# Editing a minibinder against a GrpB family protein

The target was a GrpB family protein from Acidobacteriota: MPSAPFEIDWEGLAVAFESRSRQITHFFDRQSGEVIQVLERDAEKHTAMSADPRYASVPKDGGERSRGDLEEFAALCDDPSSRRDLEAALSSADFVAAYRAALLRHPKEEARFFQFKERRARERAQEWLTRIGIAFETGTARSDRR

The starting design was a 67-residue helical minibinder: MSEEEREIFRKFVEIIERIVPNEEFLQVLFIIYLLIKYYFRRGKPDEIGEAAEIYIEDYAYDSEEEQ

The predicted pose of the binder on its target:
Amino acid sequence: MPSAPFEIDWEGLAVAFESRSRQITHFFDRQSGEVIQVLERDAEKHTAMSADPRYASVPKDGGERSRGDLEEFAALCDDPSSRRDLEAALSSADFVAAYRAALLRHPKEEARFFQFKERRARERAQEWLTRIGIAFETGTARSDRR
Amino acid sequence: MSEEEREIFRKFVEIIERIVPNEEFLQVLFIIYLLIKYYFRRGKPDEIGEAAEIYIEDYAYDSEEEQ
């Protein structure tokens, strides 16, 4: 009988979702909670793990939510100068580069941005784990008390 | 982040600025941020470089080729 992992590799899942690498497939190990990187050129290992129900292939995000994250972070920004710069960057044709430049002008917001991204990546990983039936520690009693 | 983690991050920023296109900076920086946290938490900071190189290489090739 499979048991829920006690210690989930949240950083590994975040990397897997954020990566656009074609060299690496990420597999989640349902028994250990680890994320295992398998190189494309290691075809025997990739085939074996794809066929084994112990492992689940972590989907690549492809960057689709990137702009939405940037918009949300800018809206959470309390400092008006920082928020104005970040929102203006989003109107640029090369908005990712402009947004990076705006963050450099506001170092406190740059630090908060990575913390925000980590929080969103954790939420994304939790949604995926729920979809594939993996239990994780978020206070199981909370679900029971709805 | 610890001072040791920040020093490592800053060294990667210098590399990324040279070989990764501007539009990819935020994604690559975030991946590096996660890798540093992951390996420090597991007591394996010496493995960060090899892991990061694989990810950086995918983005660097896009910046160095003509469209």
């Amino acid at each position: 009988m499979p048991s829920a992992p006690f210690e989930i590799d949240w950083e590994g899942l975040a990397v897997a979702f954020e990566s656009r690498s074609r060299q690496i497939t990420h597999f989640f190990d349902r028994q250990s909670g680890e994320v295992i990187q398998v190189l494309e050129r290691d075809a025997e290992k990739h085939t074996a793990m794809s066929a084994d129900p112990r492992y689940a292939s972590v989907p690549k995000d492809g960057g689709e939510r990137s702009r939405g994250d940037l918009e949300e972070f800018a809206a959470l920004c309390d400092d008006p100068s920082s928020r104005r710069d970040l929102e203006a960057a989003l109107s640029s044709a090369d908005f990712v580069a402009a947004y990076r430049a705006a963050l450099l002008r506001h170092p406190k917001e740059e630090a908060r941005f990575f913390q925000f991204k980590e929080r969103r990546a954790r939420e994304r990983a939790q949604e995926w784990l729920t979809r594939i039936g993996i239990a994780f520690e978020t206070g199981t009693a909370r679900s029971d008390r709805r | 982040m610890s001072e040791e983690e920040r020093e490592i991050f800053r060294k990667f920023v210098e590399i990324i600025e040279r070989i990764v296109p501007n539009e990819e900076f935020l994604q690559v920086l975030f991946i590096i941020y996660l890798l540093i946290k992951y390996y420090f938490r597991r007591g394996k900071p010496d493995e960060i470089g090899e892991a990061a190189e694989i990810y950086i290489e995918d983005y660097a090739y896009d910046s160095e080729e003509e469209q």

All structures here were computed models, and every effect on binding was predicted from them, not measured.

The binder's second helix made most of the interface. Near its beginning, L26 sat among target L70, V96, Y99, R100 and F113. Its middle lay against target V15, E18 and F114, and farther along K37 and R41 formed salt bridges with target E118 and E11, respectively. The third helix covered the target's stretch from S19 to H26. Each step edited the best design so far, called the template.

Step 1. Three edits in helix 2, E to I at position 23, L to K at 35 and K to P at 37, sharply reduced predicted binding. No reliable pose emerged. Binder L35 had rested on target V15 and K37 had paired with target E118, so a charge at a nonpolar contact and a helix-breaking proline were both plausible causes.

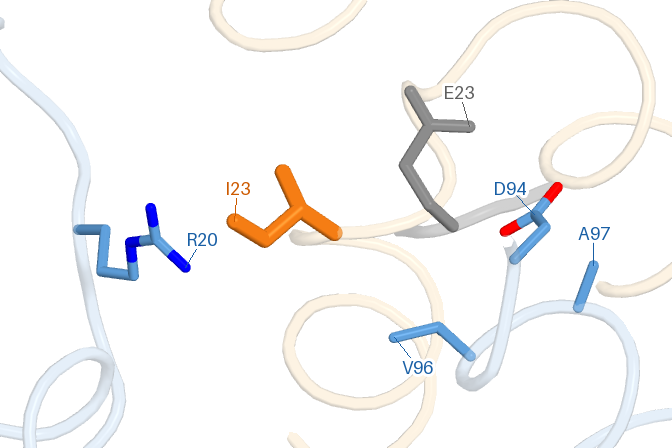
E to I at position 23 near target R20, D94, V96 and A97, with the old side chain gray, the new one orange and target residues blue. In every panel, a dashed line is a polar contact in that particular model; the text follows the consensus of the predictions, so the two can differ.

Step 2. Changing L to H at position 34 lowered predicted affinity. The leucine had lain against target A14 and V15. Histidine kept A14 but traded V15 for E118, and binder K37 stopped packing against that glutamate. A polar ring probably suited this small nonpolar patch less well.

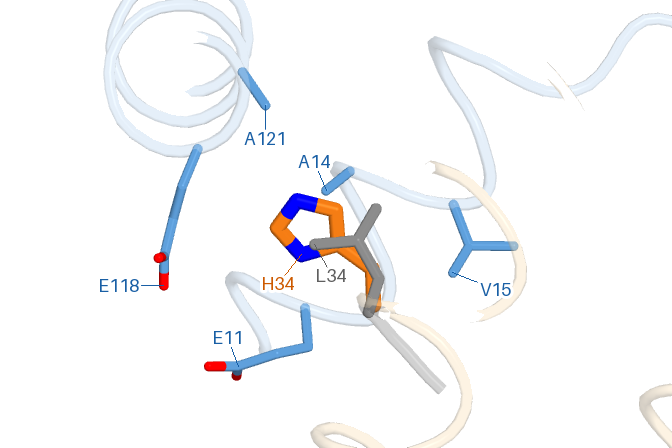
L to H at position 34, with target A14, V15 and E118.

Step 3. E to T at position 23, Q to I at 27 and R to K at 41 brought a large predicted loss. Isoleucine could not supply the side-chain hydrogen bond that binder Q27 had made to the backbone of target E18. The variant could not be placed with confidence, however, so the cause remained uncertain.

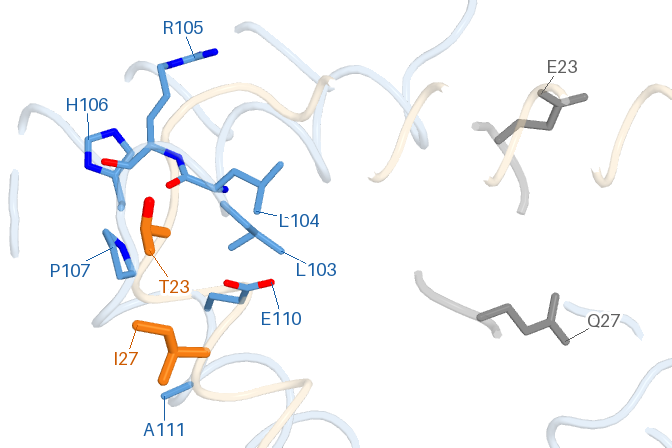
Q to I at position 27 and E to T at 23, with the variant overlaid on the template's pose and target L103 to P107, E110 and A111 drawn.

Step 4. With Y to K at position 33, predicted binding was essentially unchanged. Lysine still leaned on target F114 but gave up the tyrosine's packing and hydrogen bond with target E118, while binder F9 lost touch with F114. Those contacts may have been dispensable, or a positive charge near E118 may have compensated.

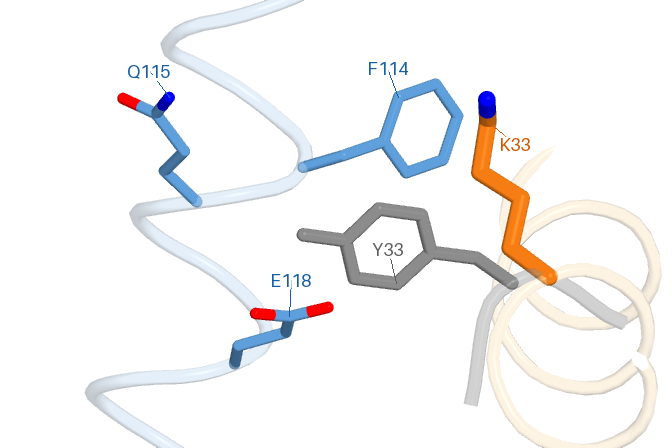
Y to K at position 33, beside target F114, Q115 and E118.

Step 5. After L to E at position 26, Y to W at 33 and R to N at 41, the modelled interface deteriorated. Of the target pocket around the leucine, glutamate reached only F113. Binder W33 kept target F114 but not E118, and N41 made a hydrogen bond to target E11 in place of the salt bridge. A charge in the largely hydrophobic pocket was a likely cost, though it was not tested alone.

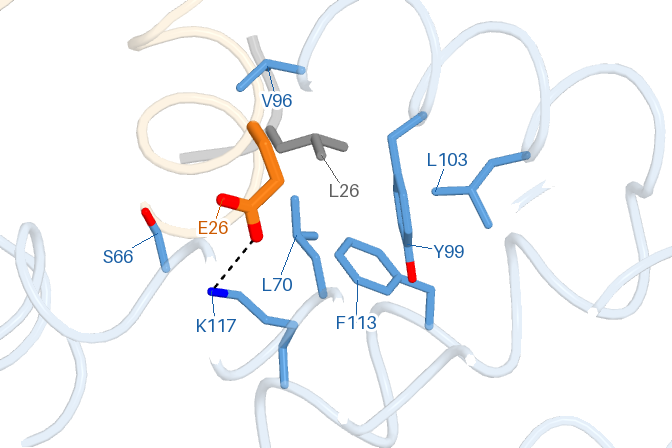
L to E at position 26, among target L70, V96, Y99 and F113.

Step 6. Q to D at position 27, F to Y at 30 and Y to D at 59 made predicted affinity fall steeply. Binder D27 gained a salt bridge with target R20, and Y30 added hydrogen bonding to the target backbone. In helix 3, however, D59 lost the tyrosine's hold on R20, while binder L26 and L29 slipped off target F113 and R100, respectively. The new polar contacts apparently could not offset the lost packing.

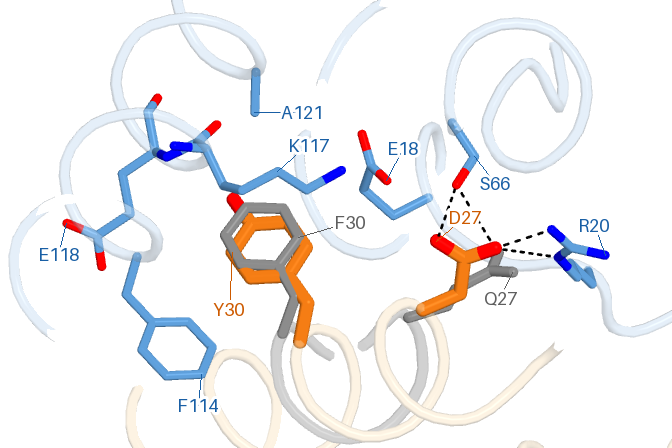
F to Y at position 30 and Q to D at 27, with target E18, R20, F114, K117 and E118.

Step 7. With Y to K at position 33, L to A at 34 and L to F at 35, predicted affinity was much lower. Alanine touched target E11 instead of A14 and V15, while phenylalanine kept V15 and reached target Q37. Binder F9, L29 and K37 also lost packing. Since the lysine alone had been neutral, suspicion fell on replacing the two leucines.

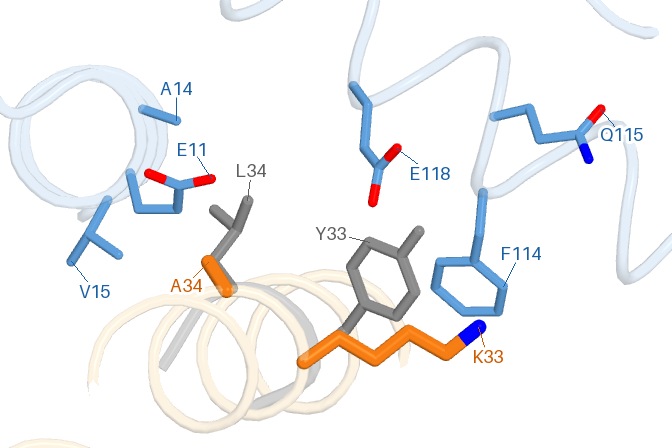
L to A at position 34 and Y to K at 33, with target E11, A14, V15 and F114.

Step 8. F to Y at position 25 left predicted binding about where it had been. Both rings, early in helix 2, lay against target R100, and the added hydroxyl found no evident partner. The edit was not kept.

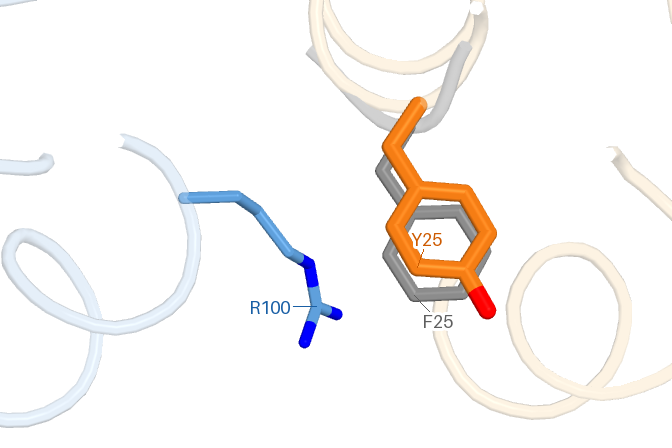
F to Y at position 25, next to target R100.

Step 9. D to E at position 58, in helix 3, produced no clear predicted gain or loss. The longer acid still touched target S21 and Q23 but no longer hydrogen-bonded to them. A new hydrogen bond from binder Q27 to target R20 may have evened the balance.

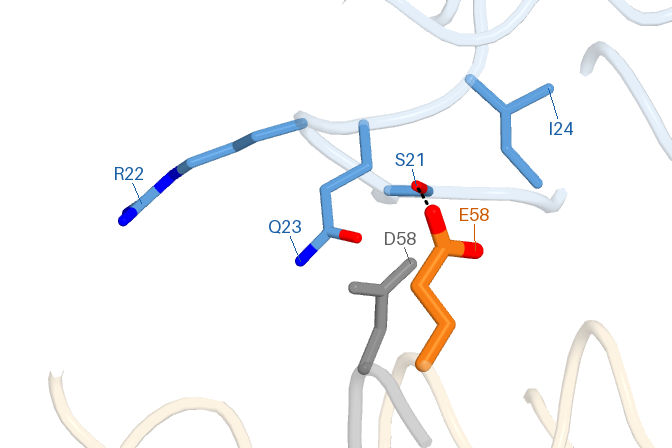
D to E at position 58, alongside target S21, R22, Q23 and I24.

Step 10. After R to S at position 41, predicted affinity held roughly level. The short serine lost the salt bridge to target E11 and found no lasting replacement. That pair seemed to contribute little, as is common for salt bridges exposed to water. The starting design remained the template.

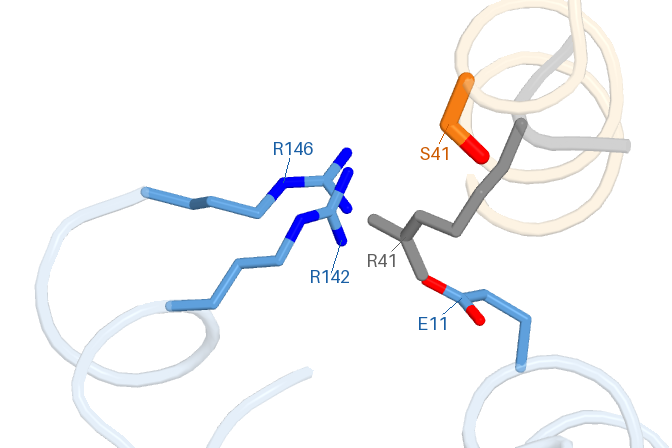
R to S at position 41, with target E11, R142 and R146.

Step 11. E to S at position 23, E to L at 24 and F to N at 30 left predicted binding broadly unchanged. Serine only grazed the target, and leucine dropped the salt bridge to target R20. Asparagine covered less than the ring had, but hydrogen-bonded to target E18 while still touching F114 and K117. Binder I31 and L34 gained packing, whereas Q27, Y33 and Y59 lost hydrogen bonds, perhaps an even trade.

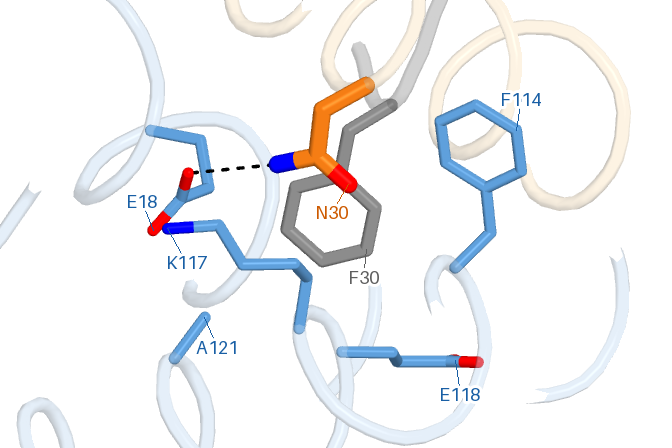
F to N at position 30, among target E18, F114, K117, E118 and A121.

Step 12. N to P at position 22, E to L at 24 and F to N at 30 improved predicted binding, and all three entered the template. Binder N30 again bonded to target E18, and L24 again had no stable partner, but this time Q27 and Y59 kept their bonds to the target backbone. The difference from step 11 lay in adding P22 and retaining E23. Proline merely brushed target A97, where asparagine had packed, so any benefit may have come from steadying the start of helix 2.

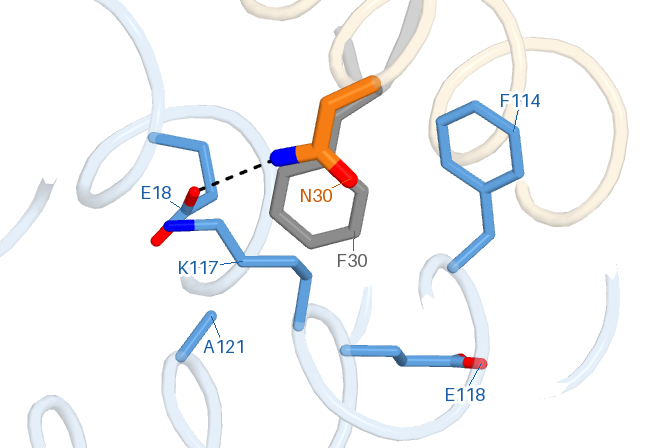
F to N at position 30, with target E18, F114 and K117 nearby.

Step 13. With three edits in helix 3, E to K at position 50, Y to H at 55 and Y to L at 59, predicted affinity rose, and this variant became the template. Histidine gave up target V15 and H26, kept I24 and hydrogen-bonded to S19 and Q37, plausibly a good match for that polar edge. Leucine packed against target R20, whose backbone the tyrosine had bonded. Position 50 made no consistent contact before or after. No single edit could be credited.

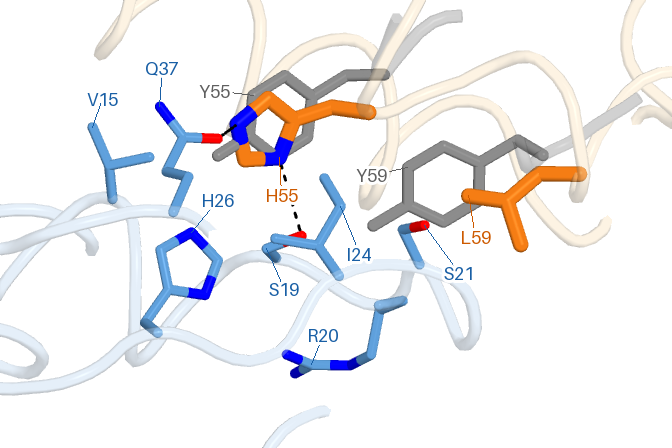
Y to H at position 55 and Y to L at 59, with target S19, R20, I24, H26 and Q37.

Step 14. Y to E at position 33 reduced predicted binding. The ring's contact with target F114 disappeared, and the new acid sat close to target E118. Binder Y38 and R42 also lost polar links to target D9 and E11, respectively. Lysine had been tolerated here on the starting design, which pointed to charge repulsion and lost packing more than a need for a ring.

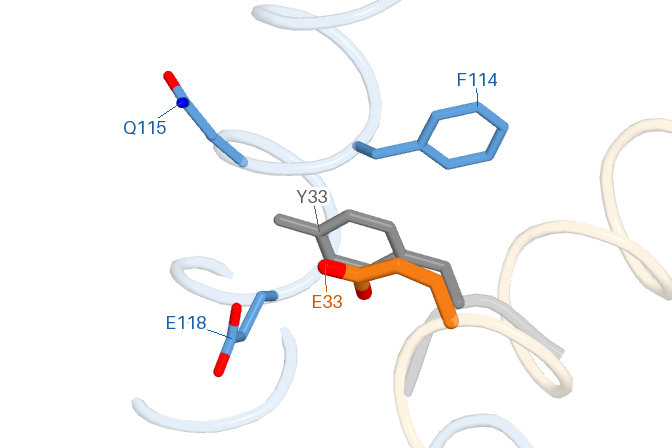
Y to E at position 33, near target F114, Q115 and E118.

Step 15. Following P to D at position 22, L to F at 26 and R to Q at 41, the modelled interface deteriorated badly. Aspartate gained a salt bridge to target R100, and glutamine lost one to target E11. Phenylalanine reached target L103 but left L70, V96 and Y99, suggesting that it fitted the pocket poorly, although the other edits could have contributed.

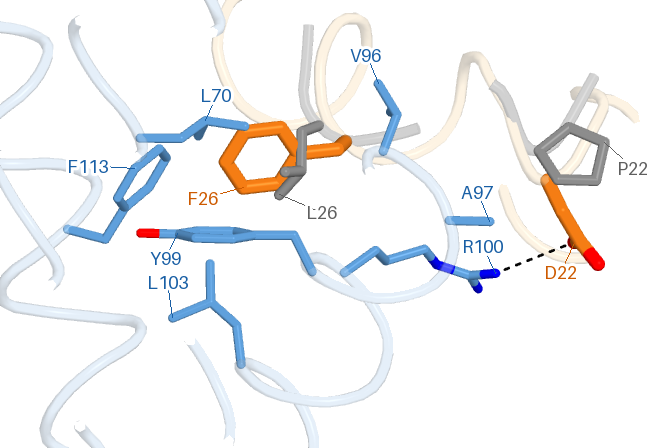
L to F at position 26 and P to D at 22, with target L70, V96, Y99, R100, L103 and F113.

Step 16. Q to D at position 27 gave a predicted gain and was kept. The template's glutamine had simply rested against target R20. Aspartate preserved that contact and added a salt bridge to it, plus a hydrogen bond to target S66. The same edit had been part of step 6, so that loss probably came from its companions or the different template.

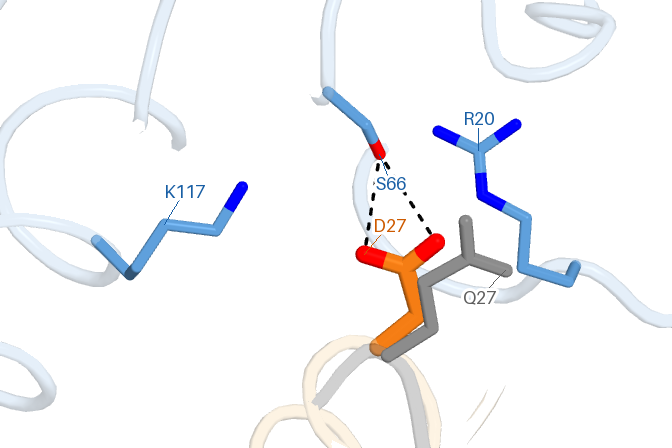
Q to D at position 27, with target R20, S66 and K117.

The best design came from step 16 and carried P22, L24, D27, N30, K50, H55 and L59, with predicted binding much improved over the start: MSEEEREIFRKFVEIIERIVPPELFLDVLNIIYLLIKYYFRRGKPDEIGKAAEIHIEDLAYDSEEEQ

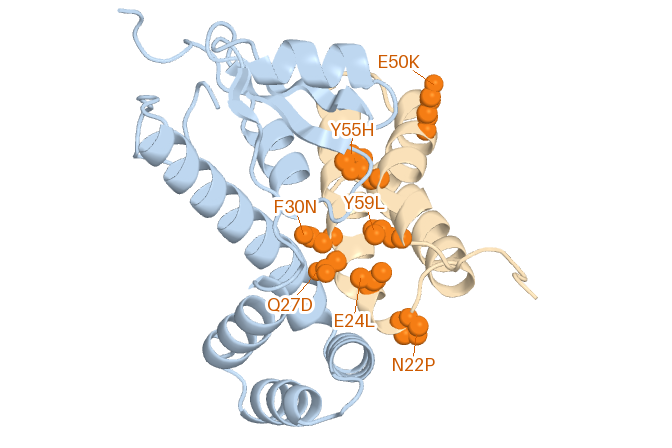
The whole final complex, with the target pale blue, the binder pale orange and side chains that differ from the start as orange spheres.

Against this target, the predictions favored a nonpolar core along helix 2: leucine at binder position 26 in the pocket of target L70, V96, Y99 and F113, and leucines at 34 and 35 over target V15. Position 33 accepted tyrosine or lysine, both able to lie against target F114.

Around that core, they favored well-matched polar groups. The clearest case was aspartate at 27, facing target R20 and S66. Asparagine at 30 for target E18, histidine at 55 for target S19 and Q37, leucine at 59 against target R20 and proline at 22 were supported only in combinations. Binder positions 25, 41 and 58 each tolerated a substitution.

The predictions argued against histidine at 34 and an acid at 33 beside target E118. Less certainly, because these edits came in groups, they also disfavored a charge or a bulky ring at 26 or 35, alanine at 34, aspartate at 59 and proline at 37, within the main binding helix.